Reading a nanobody interface on a PD(D/E)XK endonuclease domain protein, one substitution at a time

The target is a PD(D/E)XK endonuclease domain-containing protein from Halobacteria; the sequence shown may be one domain of it. The binder is a nanobody, a single antibody domain that meets its target mainly through three loops, CDR1, CDR2 and CDR3.

Target sequence: MGESHPKAQGQKSEAAVLHELVQRNLTVLEPFGDNERYDFVVEIDDSFQRFQVNTGRLENGRVQFETRSSGTLTRKVKKEGYEGDADYFAVYSPDLEETYVVSVAEAPETTMGLRVEETEKSSPNINWAEDYHIDTWREEVA

Starting nanobody: QVQLVESGGGLVQPGRSLRLSCAASGYSIIGNKMAWYRQAPGKQRELVASISSVGRADYADSVKGRFTISRDNGKNTVYLQMNSLKPEDTAVYYCNVMNSDYWGQGTQVTVSS

In silico complex, binder last:
């Protein structure tokens, strides 16, 4: 049986992330209009952080998500990154029903994988999903 | 304006230790994976160590057991403790917000008798 349509999943992912943010007593603001490349603004102490919600799919032991969007035709050579337009990706995994928070600054230009399956050898290049879990992030910004 | 400023490099004899610091300003390291890279003359820059936002440290095989990366989020600073230094460790060491274009200017480490 097919999965939900991409638009429906995107809406579910946004709702899931919103739920997680509100459950953690964070103030969430939405931009007026649809011209911004982020879905939410979260107030953390005296700062405002821009969140782009992405759906992450479990593939080959990793939660994979896109870190770029298709831009205007003037950017058709490469997909445009979110640097300067958002501060974090909030990644919802429908496969795991988990939410992750990843700084836009450290996201690769195209896609990023958060590893959930154990490996016998760790290396500095592995982005372990549990290190990006929303609870981990929440404790760090508390 | 984002700045990463490395310090603590120098000339030392083999077997000695150095501690590198990377102070960030204009950008919070909280919530970010941080890395140390190094580049010897004529060679490609290589990843030496990384530390996740929660303090999970990982190392290249060539330095494992000798180097220790750490972070102090309160001081917005990352450290690299380098023990049992070898001539092969001679390089310019760079601090980096992992996968980003945010790099420091580098600090020279020279290990020579």
């Amino acid at each position: 049986m097919g999965e939900s349509h991409p638009k429906a999943q995107g809406q579910k992912s946004e709702a899931a992330v919103l739920h997680e943010l509100v459950q953690r007593n964070l103030t969430v603001l939405e931009p007026f209009g649809d011209n911004e490349r982020y879905d939410f603004v979260v107030e953390i102490d005296d700062s405002f952080q821009r969140f782009q919600v992405n759906t992450g799919r479990l593939e080959n032991g990793r939660v994979q998500f896109e870190t770029r969007s298709s831009g205007t035709l003037t950017r058709k050579v490469k997909k445009e990154g979110y640097e300067g337009d958002a501060d974090y990706f909030a990644v919802y995994s429908p496969d795991l029903e988990e939410t992750y928070v990843v700084s836009v600054a450290e996201a690769p230009e195209t896609t990023m994988g958060l590893r959930v399956e154990e490996t016998e050898k760790s290396s500095p290049n592995i982005n372990w999903a549990e290190d990006y879990h929303i609870d981990t992030w929440r404790e760090e910004v508390a | 304006q984002v700045q990463l400023v490395e310090s603590g490099g120098g000339l030392v004899q083999p077997g000695r230790s150095l501690r590198l610091s990377c102070a960030a300003s204009g950008y919070s390291i909280i919530g970010n994976k941080m890395a140390w890279y190094r580049q010897a003359p004529g060679k490609q820059r290589e990843l030496v160590a990384s530390i996740s936002s929660v303090g999970r440290a990982d190392y290249a095989d060539s330095v494992k057991g000798r180097f220790t990366i750490s972070r102090d989020n309160g001081k917005n600073t990352v450290y690299l403790q380098m023990n049992s230094l070898k001539p092969e460790d001679t390089a310019v060491y760079y601090c980096n917000v992992m996968n980003s274009d945010y790099w420091g200017q580098g600090t020279q480490v020279t290990v020579s008798s």

Residues are numbered sequentially along each chain as shown, not by an antibody scheme. Every structure and every outcome below is computed by a structure prediction model, and none has been checked at the bench.

The site on the target combines a loop running from Lys121 to Trp128, the helix residues Glu130 to Val141 that follow it, and a patch around Ser103, Ala105 and Glu106. Acidic side chains are common here: Glu83, Glu106, Glu130, Asp131 and Glu140. In the starting model, the binder's CDR1 reaches Ser103, Glu106 and Glu140, its CDR2 lies along the loop and the start of the helix, and its CDR3 meets Glu83, Ala105 and Glu106. Each round below changes the best design so far and is compared with it.

The first round makes p.Ser50Asn, in CDR2. The binder's Ser50 hydrogen-bonds to the backbone of the target's Pro124 and rests against that proline. The variant is much less likely to bind, by the model, and the starting design stays the best so far. The model no longer places the binder with confidence, so there are no new contacts to read. A likely reason is size: asparagine is polar too, but bulkier than serine.

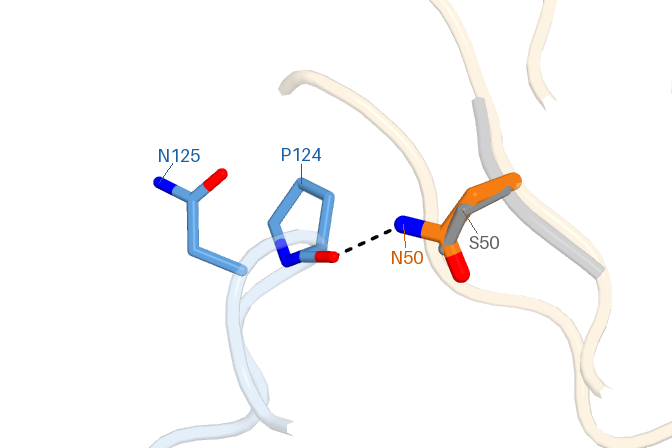
p.Ser50Asn beside target residues Pro124 and Asn125, with the old side chain in gray, the new one in orange and the target's residues in blue. Only one of the repeated predictions is pictured each time, with dashes for its possible hydrogen bonds; the text goes by what most predictions agree on, which may be fewer bonds.

The second round makes p.Val54Thr, also in CDR2, where the binder's Val54 packs against the target's Asp131 and Thr136. Predicted affinity is lower, and the substitution is dropped. Thr54 now hydrogen-bonds to Asp131, and the binder's Arg56 gains packing on Glu130, but the packing of residue 54 is gone. Perhaps the nonpolar contact was worth more here than the new polar one.

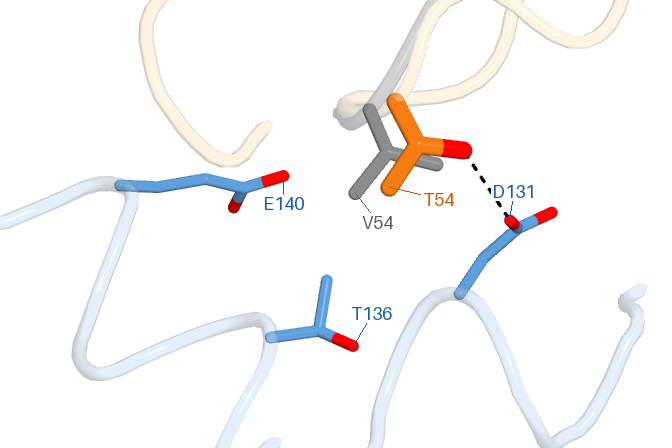
p.Val54Thr, with target residues Asp131, Thr136 and Glu140.

Next comes p.Tyr27Arg, in CDR1. The binder's Tyr27 hydrogen-bonds to the target's Ser103 and packs on Ala105. The model ranks the variant about level with the best design so far, which is kept. Arg27 makes only slight contact with Glu83 and Ala105, while the binder's Val54 picks up packing on Glu140. The tyrosine's contacts look good on paper, yet losing them costs little in the prediction; perhaps a positive charge near Glu83 compensates.

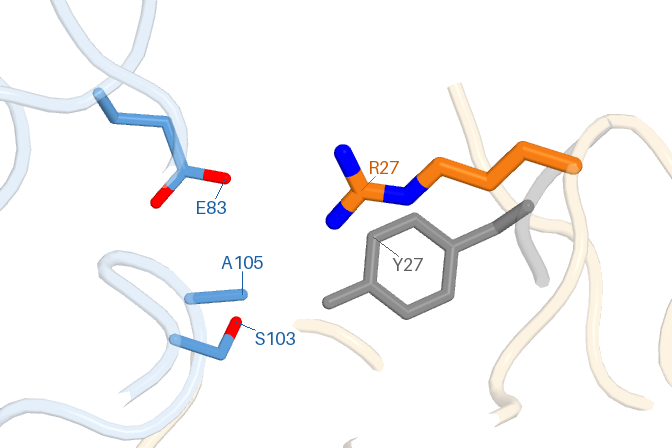
p.Tyr27Arg, with target residues Glu83, Ser103 and Ala105.

The fourth round makes p.Asp58Trp, in CDR2. The binder's Asp58 hydrogen-bonds to the target's Ser122 and packs on Ser123 and Pro124. The variant comes out behind in the prediction and is not carried forward. Trp58 still packs on Ser123 and Pro124 but loses the hydrogen bond. Nearby, the binder's Ser50 loses both its contacts with Pro124, and Ser52 its packing on Asp131. There are gains as well: a hydrogen bond from the backbone of Gly31 to Glu140, Met98 on Pro124, and Ser100 on Ala105. The large ring system probably crowds out neighbors that were well placed.

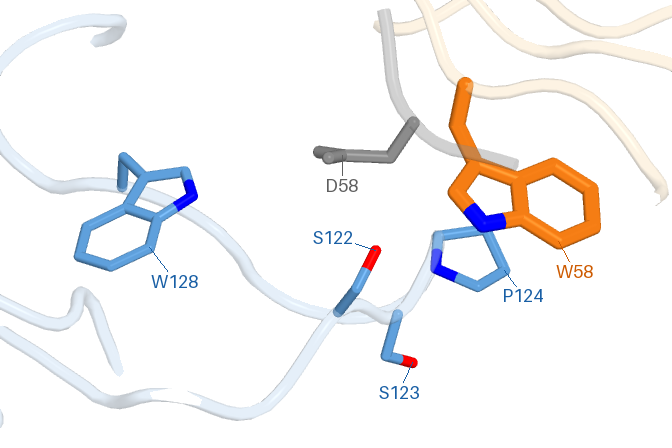
p.Asp58Trp, with target residues Ser122, Ser123, Pro124 and Trp128.

The fifth round returns to position 50 with p.Ser50Pro, replacing the same serine that bonds to the backbone of the target's Pro124. Predicted affinity is far lower, and the starting design remains the best so far. Again the model gives no dependable placement. Proline's side chain cannot form the hydrogen bond that serine makes, which is a plausible cause.

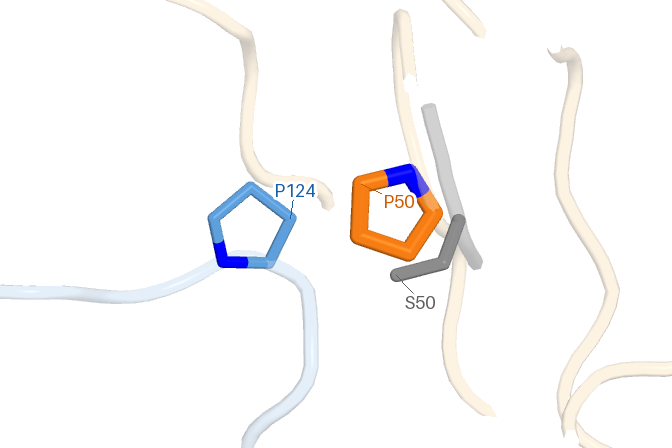
p.Ser50Pro, with target residue Pro124.

The sixth round makes p.Tyr59Leu, at the end of CDR2, where the binder's Tyr59 only grazes the target's Pro124. The prediction shows no real difference, so the tyrosine stays. Leu59 grazes Pro124 in the same way, and a side chain at the margin of the interface may simply have little to lose.

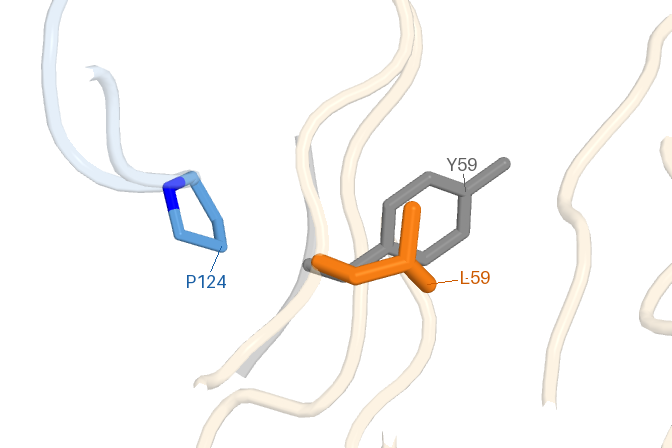
p.Tyr59Leu, with target residue Pro124.

The seventh round tries p.Tyr59Val at the same position, with the same slight contact to Pro124 at stake. This variant is more likely to bind, by the model, and becomes the best design so far. Val59 itself still only grazes Pro124; the recorded gain is next door, where the binder's Asp58 now packs on Ser122 as well. The contacts do not explain why valine helps when leucine did not.

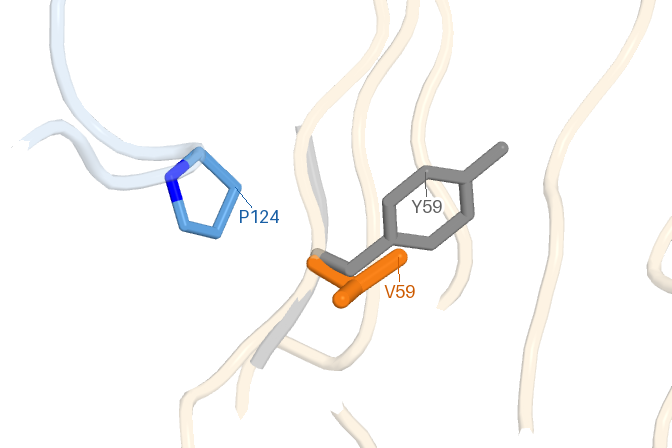
p.Tyr59Val, with target residue Pro124.

The eighth round combines three substitutions, p.Lys33Asn/p.Arg56Lys/p.Met98Leu, in CDR1, CDR2 and CDR3. The binder's Lys33 is richly connected: its backbone hydrogen-bonds to the target's Glu106, and its side chain to the backbones of Pro124 and Ile126 and to Asn127. Arg56 packs on Trp128 and Asp131 and forms salt bridges with Glu130 and Asp131. Met98 touches Ala105, Glu106, Pro124 and Asn125 lightly. The triple variant falls far behind in the prediction, and the design with Val59 is kept. The model's placement is too uncertain to interpret, and the round cannot say which of the three is responsible. Losing the positive charge at position 33 may contribute.

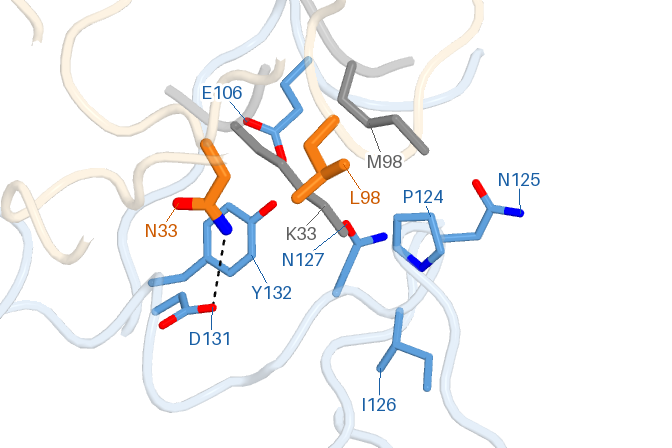
p.Lys33Asn and p.Met98Leu, with target residues Glu106, Pro124, Asn125, Ile126, Asn127, Asp131 and Tyr132.

The ninth round changes position 98 alone, with p.Met98Ile, replacing the methionine that lightly touches those same four target residues. The variant is much less likely to bind, by the model, and is set aside. Ile98 packs on Glu106, and the binder's Asp58 loses its packing on Ser122. These shifts look too small to account for so large a drop. The branched, stiffer isoleucine may fit less easily than flexible methionine.

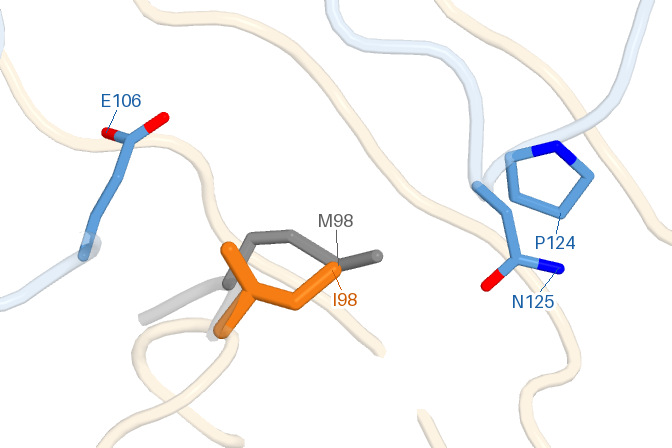
p.Met98Ile, with target residues Glu106, Pro124 and Asn125.

The tenth round makes p.Asp58Tyr. In the best design so far, the binder's Asp58 hydrogen-bonds to the target's Ser122 and to the backbone of Ser123, and packs on Ser122, Ser123 and Pro124. Predicted affinity drops sharply, and the aspartate stays. No confident arrangement comes back from the model. As with tryptophan, a bulky aromatic replaces a small charged side chain, and that is the likeliest trouble.

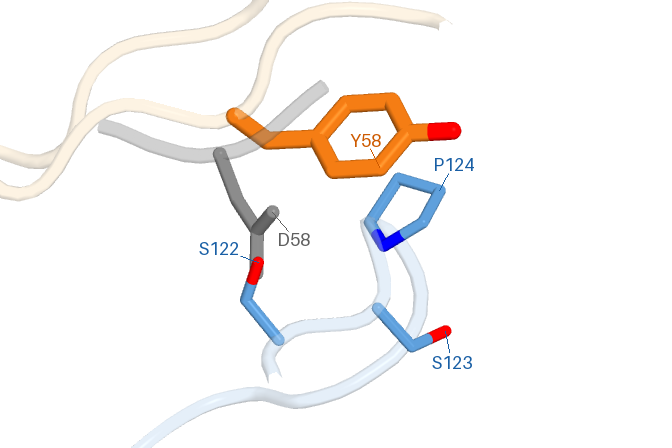
p.Asp58Tyr, with target residues Ser122, Ser123 and Pro124.

The next round joins p.Ser53Leu/p.Asp58Leu/p.Met98Ser. The binder's Ser53, in CDR2, is in light contact with the target's Asp131, Thr136 and Glu140; Asp58 and Met98 have the contacts already described. The variant comes out far behind in the prediction, and nothing is carried forward. Its pose is not reliable enough to show contacts. Leucine at 58 cannot make aspartate's hydrogen bonds, which may be part of the story, but the three effects cannot be separated.

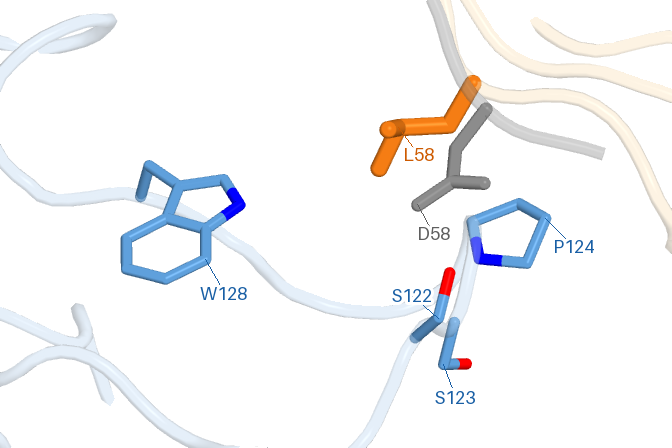
p.Asp58Leu, with target residues Ser122, Ser123, Pro124 and Trp128.

Round twelve makes p.Ile30Val, in CDR1, where the binder's Ile30 packs on the target's Glu140. The outcome is a near tie, so the isoleucine remains. Val30 makes weaker contact with Glu140. The binder's Ser53 gains a hydrogen bond to Glu140, while its Asp61 loses a salt bridge with Lys121. Valine is only slightly smaller and equally nonpolar, which fits the small effect.

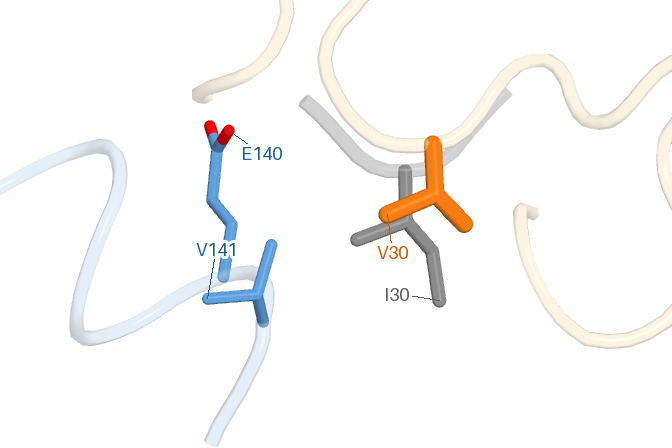
p.Ile30Val, with target residues Glu140 and Val141.

Round thirteen makes p.Asn99Phe, in CDR3. The binder's Asn99 hydrogen-bonds to the backbone of the target's Glu106 and packs on that residue. The variant is far less likely to bind, by the model, and is dropped. The binder is no longer placed with any certainty. Phenylalanine has no polar group with which to replace asparagine's hydrogen bond, a probable reason for the loss.

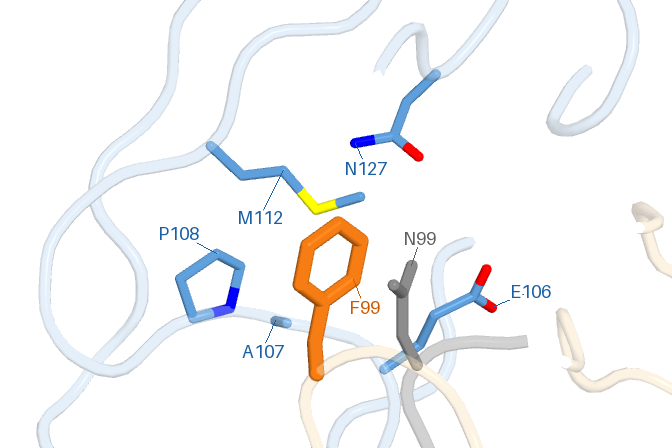
p.Asn99Phe, with target residues Glu106, Ala107, Pro108, Met112 and Asn127.

Round fourteen makes p.Gly31Thr, in CDR1. The binder's Gly31 has no side chain and only brushes the target's Glu106 and Glu140. The variant comes out ahead in the prediction and becomes the best design so far. Thr31 hydrogen-bonds to Tyr88 and packs on Trp137. Around it, the binder's Asn32 gains a hydrogen bond to Glu106, Ser53 one to Glu140, and Asn99 packing on Pro108, while Ile30 gives up its packing on Glu140. Threonine probably helps by offering both a hydroxyl and a methyl where glycine offered neither.

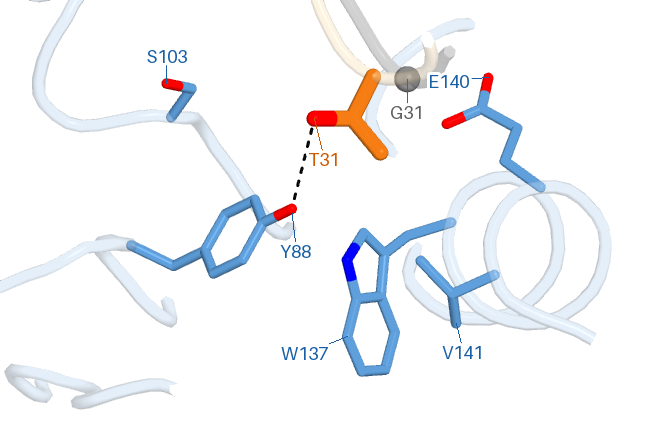
p.Gly31Thr, with target residues Tyr88, Ser103, Trp137, Glu140 and Val141.

Round fifteen brings p.Tyr27Gly/p.Ser52Asn/p.Arg56Tyr. The binder's Tyr27 bonds to the target's Ser103 and packs on Ala105; Ser52, in CDR2, hydrogen-bonds to and packs on Asp131; Arg56 holds its salt bridges with Glu130 and Asp131 and packs on Trp128. Predicted affinity is much lower, and the design with Thr31 is kept. The model finds no placement it trusts. Removing the positive charge at 56 could well matter beside two acids, though this round alone cannot isolate it.

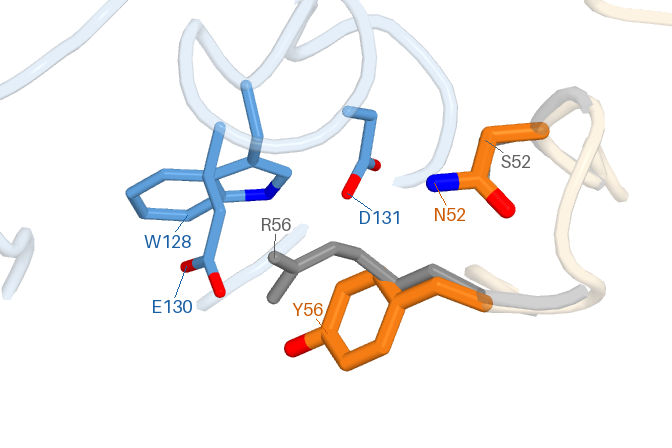
p.Ser52Asn and p.Arg56Tyr laid onto the earlier design's pose, with target residues Trp128, Glu130 and Asp131.

Round sixteen tests that position by itself, with p.Arg56Met, putting the same salt bridges and packing at stake. The variant is much less likely to bind, by the model, and the arginine stays. Here too the pose is unreliable. Methionine is long and flexible but uncharged, so the loss most likely reflects the missing attraction to Glu130 and Asp131.

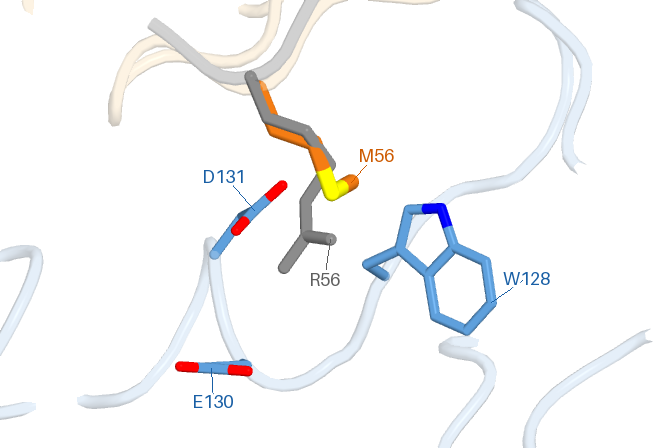
p.Arg56Met laid onto the earlier design's pose, with target residues Trp128, Glu130 and Asp131.

Round seventeen makes p.Asn99Asp. The binder's Asn99 still hydrogen-bonds to the backbone of the target's Glu106, and now packs on both Glu106 and Pro108. The variant lands far behind in the prediction and is not kept. No confident pose survives. Aspartate is nearly the same size as asparagine but negatively charged, and repulsion from Glu106 is a reasonable suspect.

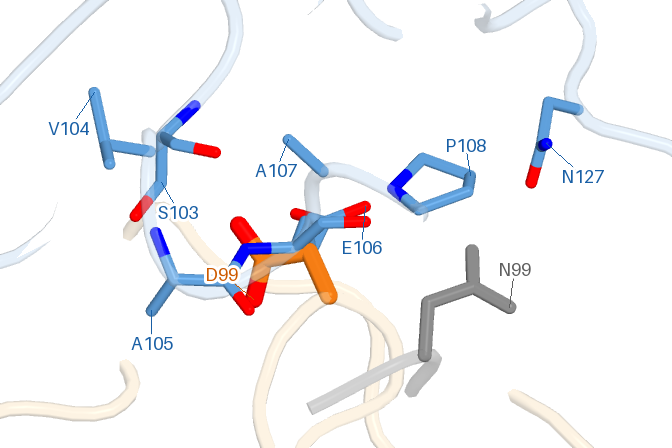
p.Asn99Asp laid onto the earlier design's pose, with target residues Ser103, Val104, Ala105, Glu106, Ala107, Pro108 and Asn127.

Round eighteen combines p.Asn32Leu/p.Val54Pro/p.Val97Ile. The binder's Asn32, in CDR1, hydrogen-bonds to the target's Ser103 and Glu106; Val54 packs on Asp131; Val97, in CDR3, barely reaches Glu106. The variant is more likely to bind, by the model, and all three substitutions are carried forward. Leu32 gives up both hydrogen bonds for slight contact with Ser103, Ala105 and Glu106. Pro54 packs on Asp131 and Thr136, and Ile97 packs on Glu106. The binder's Ile30 regains its packing on Glu140, while Asn99 loses its packing on Glu106. Added nonpolar packing may outweigh the lost hydrogen bonds, but the round does not show which substitution helps.

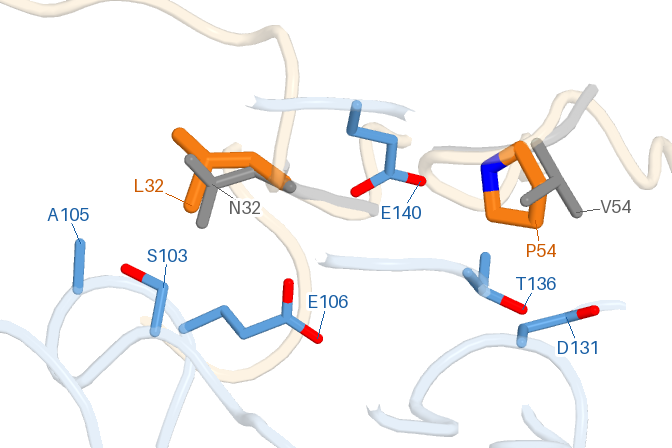
p.Asn32Leu and p.Val54Pro, with target residues Ser103, Ala105, Glu106, Asp131, Thr136 and Glu140.

That variant is the best design overall. It differs from the start by p.Gly31Thr/p.Asn32Leu/p.Val54Pro/p.Tyr59Val/p.Val97Ile, its predicted affinity is far higher than the starting design's, and the model is confident of its interface.

Final nanobody: QVQLVESGGGLVQPGRSLRLSCAASGYSIITLKMAWYRQAPGKQRELVASISSPGRADVADSVKGRFTISRDNGKNTVYLQMNSLKPEDTAVYYCNIMNSDYWGQGTQVTVSS

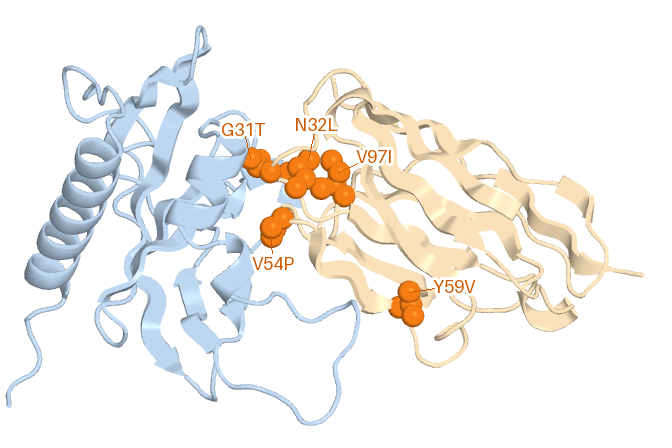
The whole final complex, with the target in pale blue, the binder in pale orange, and the side chains that differ from the start as orange spheres.

What does this target want from a binder? The predictions favor keeping a few polar and charged anchors in place. At 50 they favor a small serine against Pro124; asparagine and proline both fare far worse. At 58 they favor aspartate facing Ser122 and Ser123, and the aromatics tryptophan and tyrosine both lose. At 56 they favor arginine beside Glu130 and Asp131; uncharged methionine is strongly disfavored, while lysine and tyrosine were tried only in company. Lys33 has the richest set of contacts and looks worth keeping, but it too was changed only within a group.

In CDR3, the predictions favor asparagine at 99 over both a greasy ring and a negative charge. Those tests were made while Asn99 was bonded to the backbone of Glu106; in the final model it rests on Pro108 instead, so the reason may have shifted. Methionine at 98 is favored over isoleucine, though its contacts are modest.

Improvement comes from filling gaps and adjusting the edges. Threonine at 31 reaches Tyr88 where glycine could not, and valine at 59 helps for reasons the contacts leave open. At 54, nonpolar side chains seem to suit Asp131 and Thr136 better than threonine, although proline's benefit is tied to leucine at 32 and isoleucine at 97. Positions 27 and 30 are more forgiving: arginine and valine, respectively, change little there. The things to avoid, on these predictions, are bulky aromatics at 58, loss of the positive charge at 56, added negative charge at 99 near Glu106, and any replacement of Ser50 that is larger or cannot hydrogen-bond.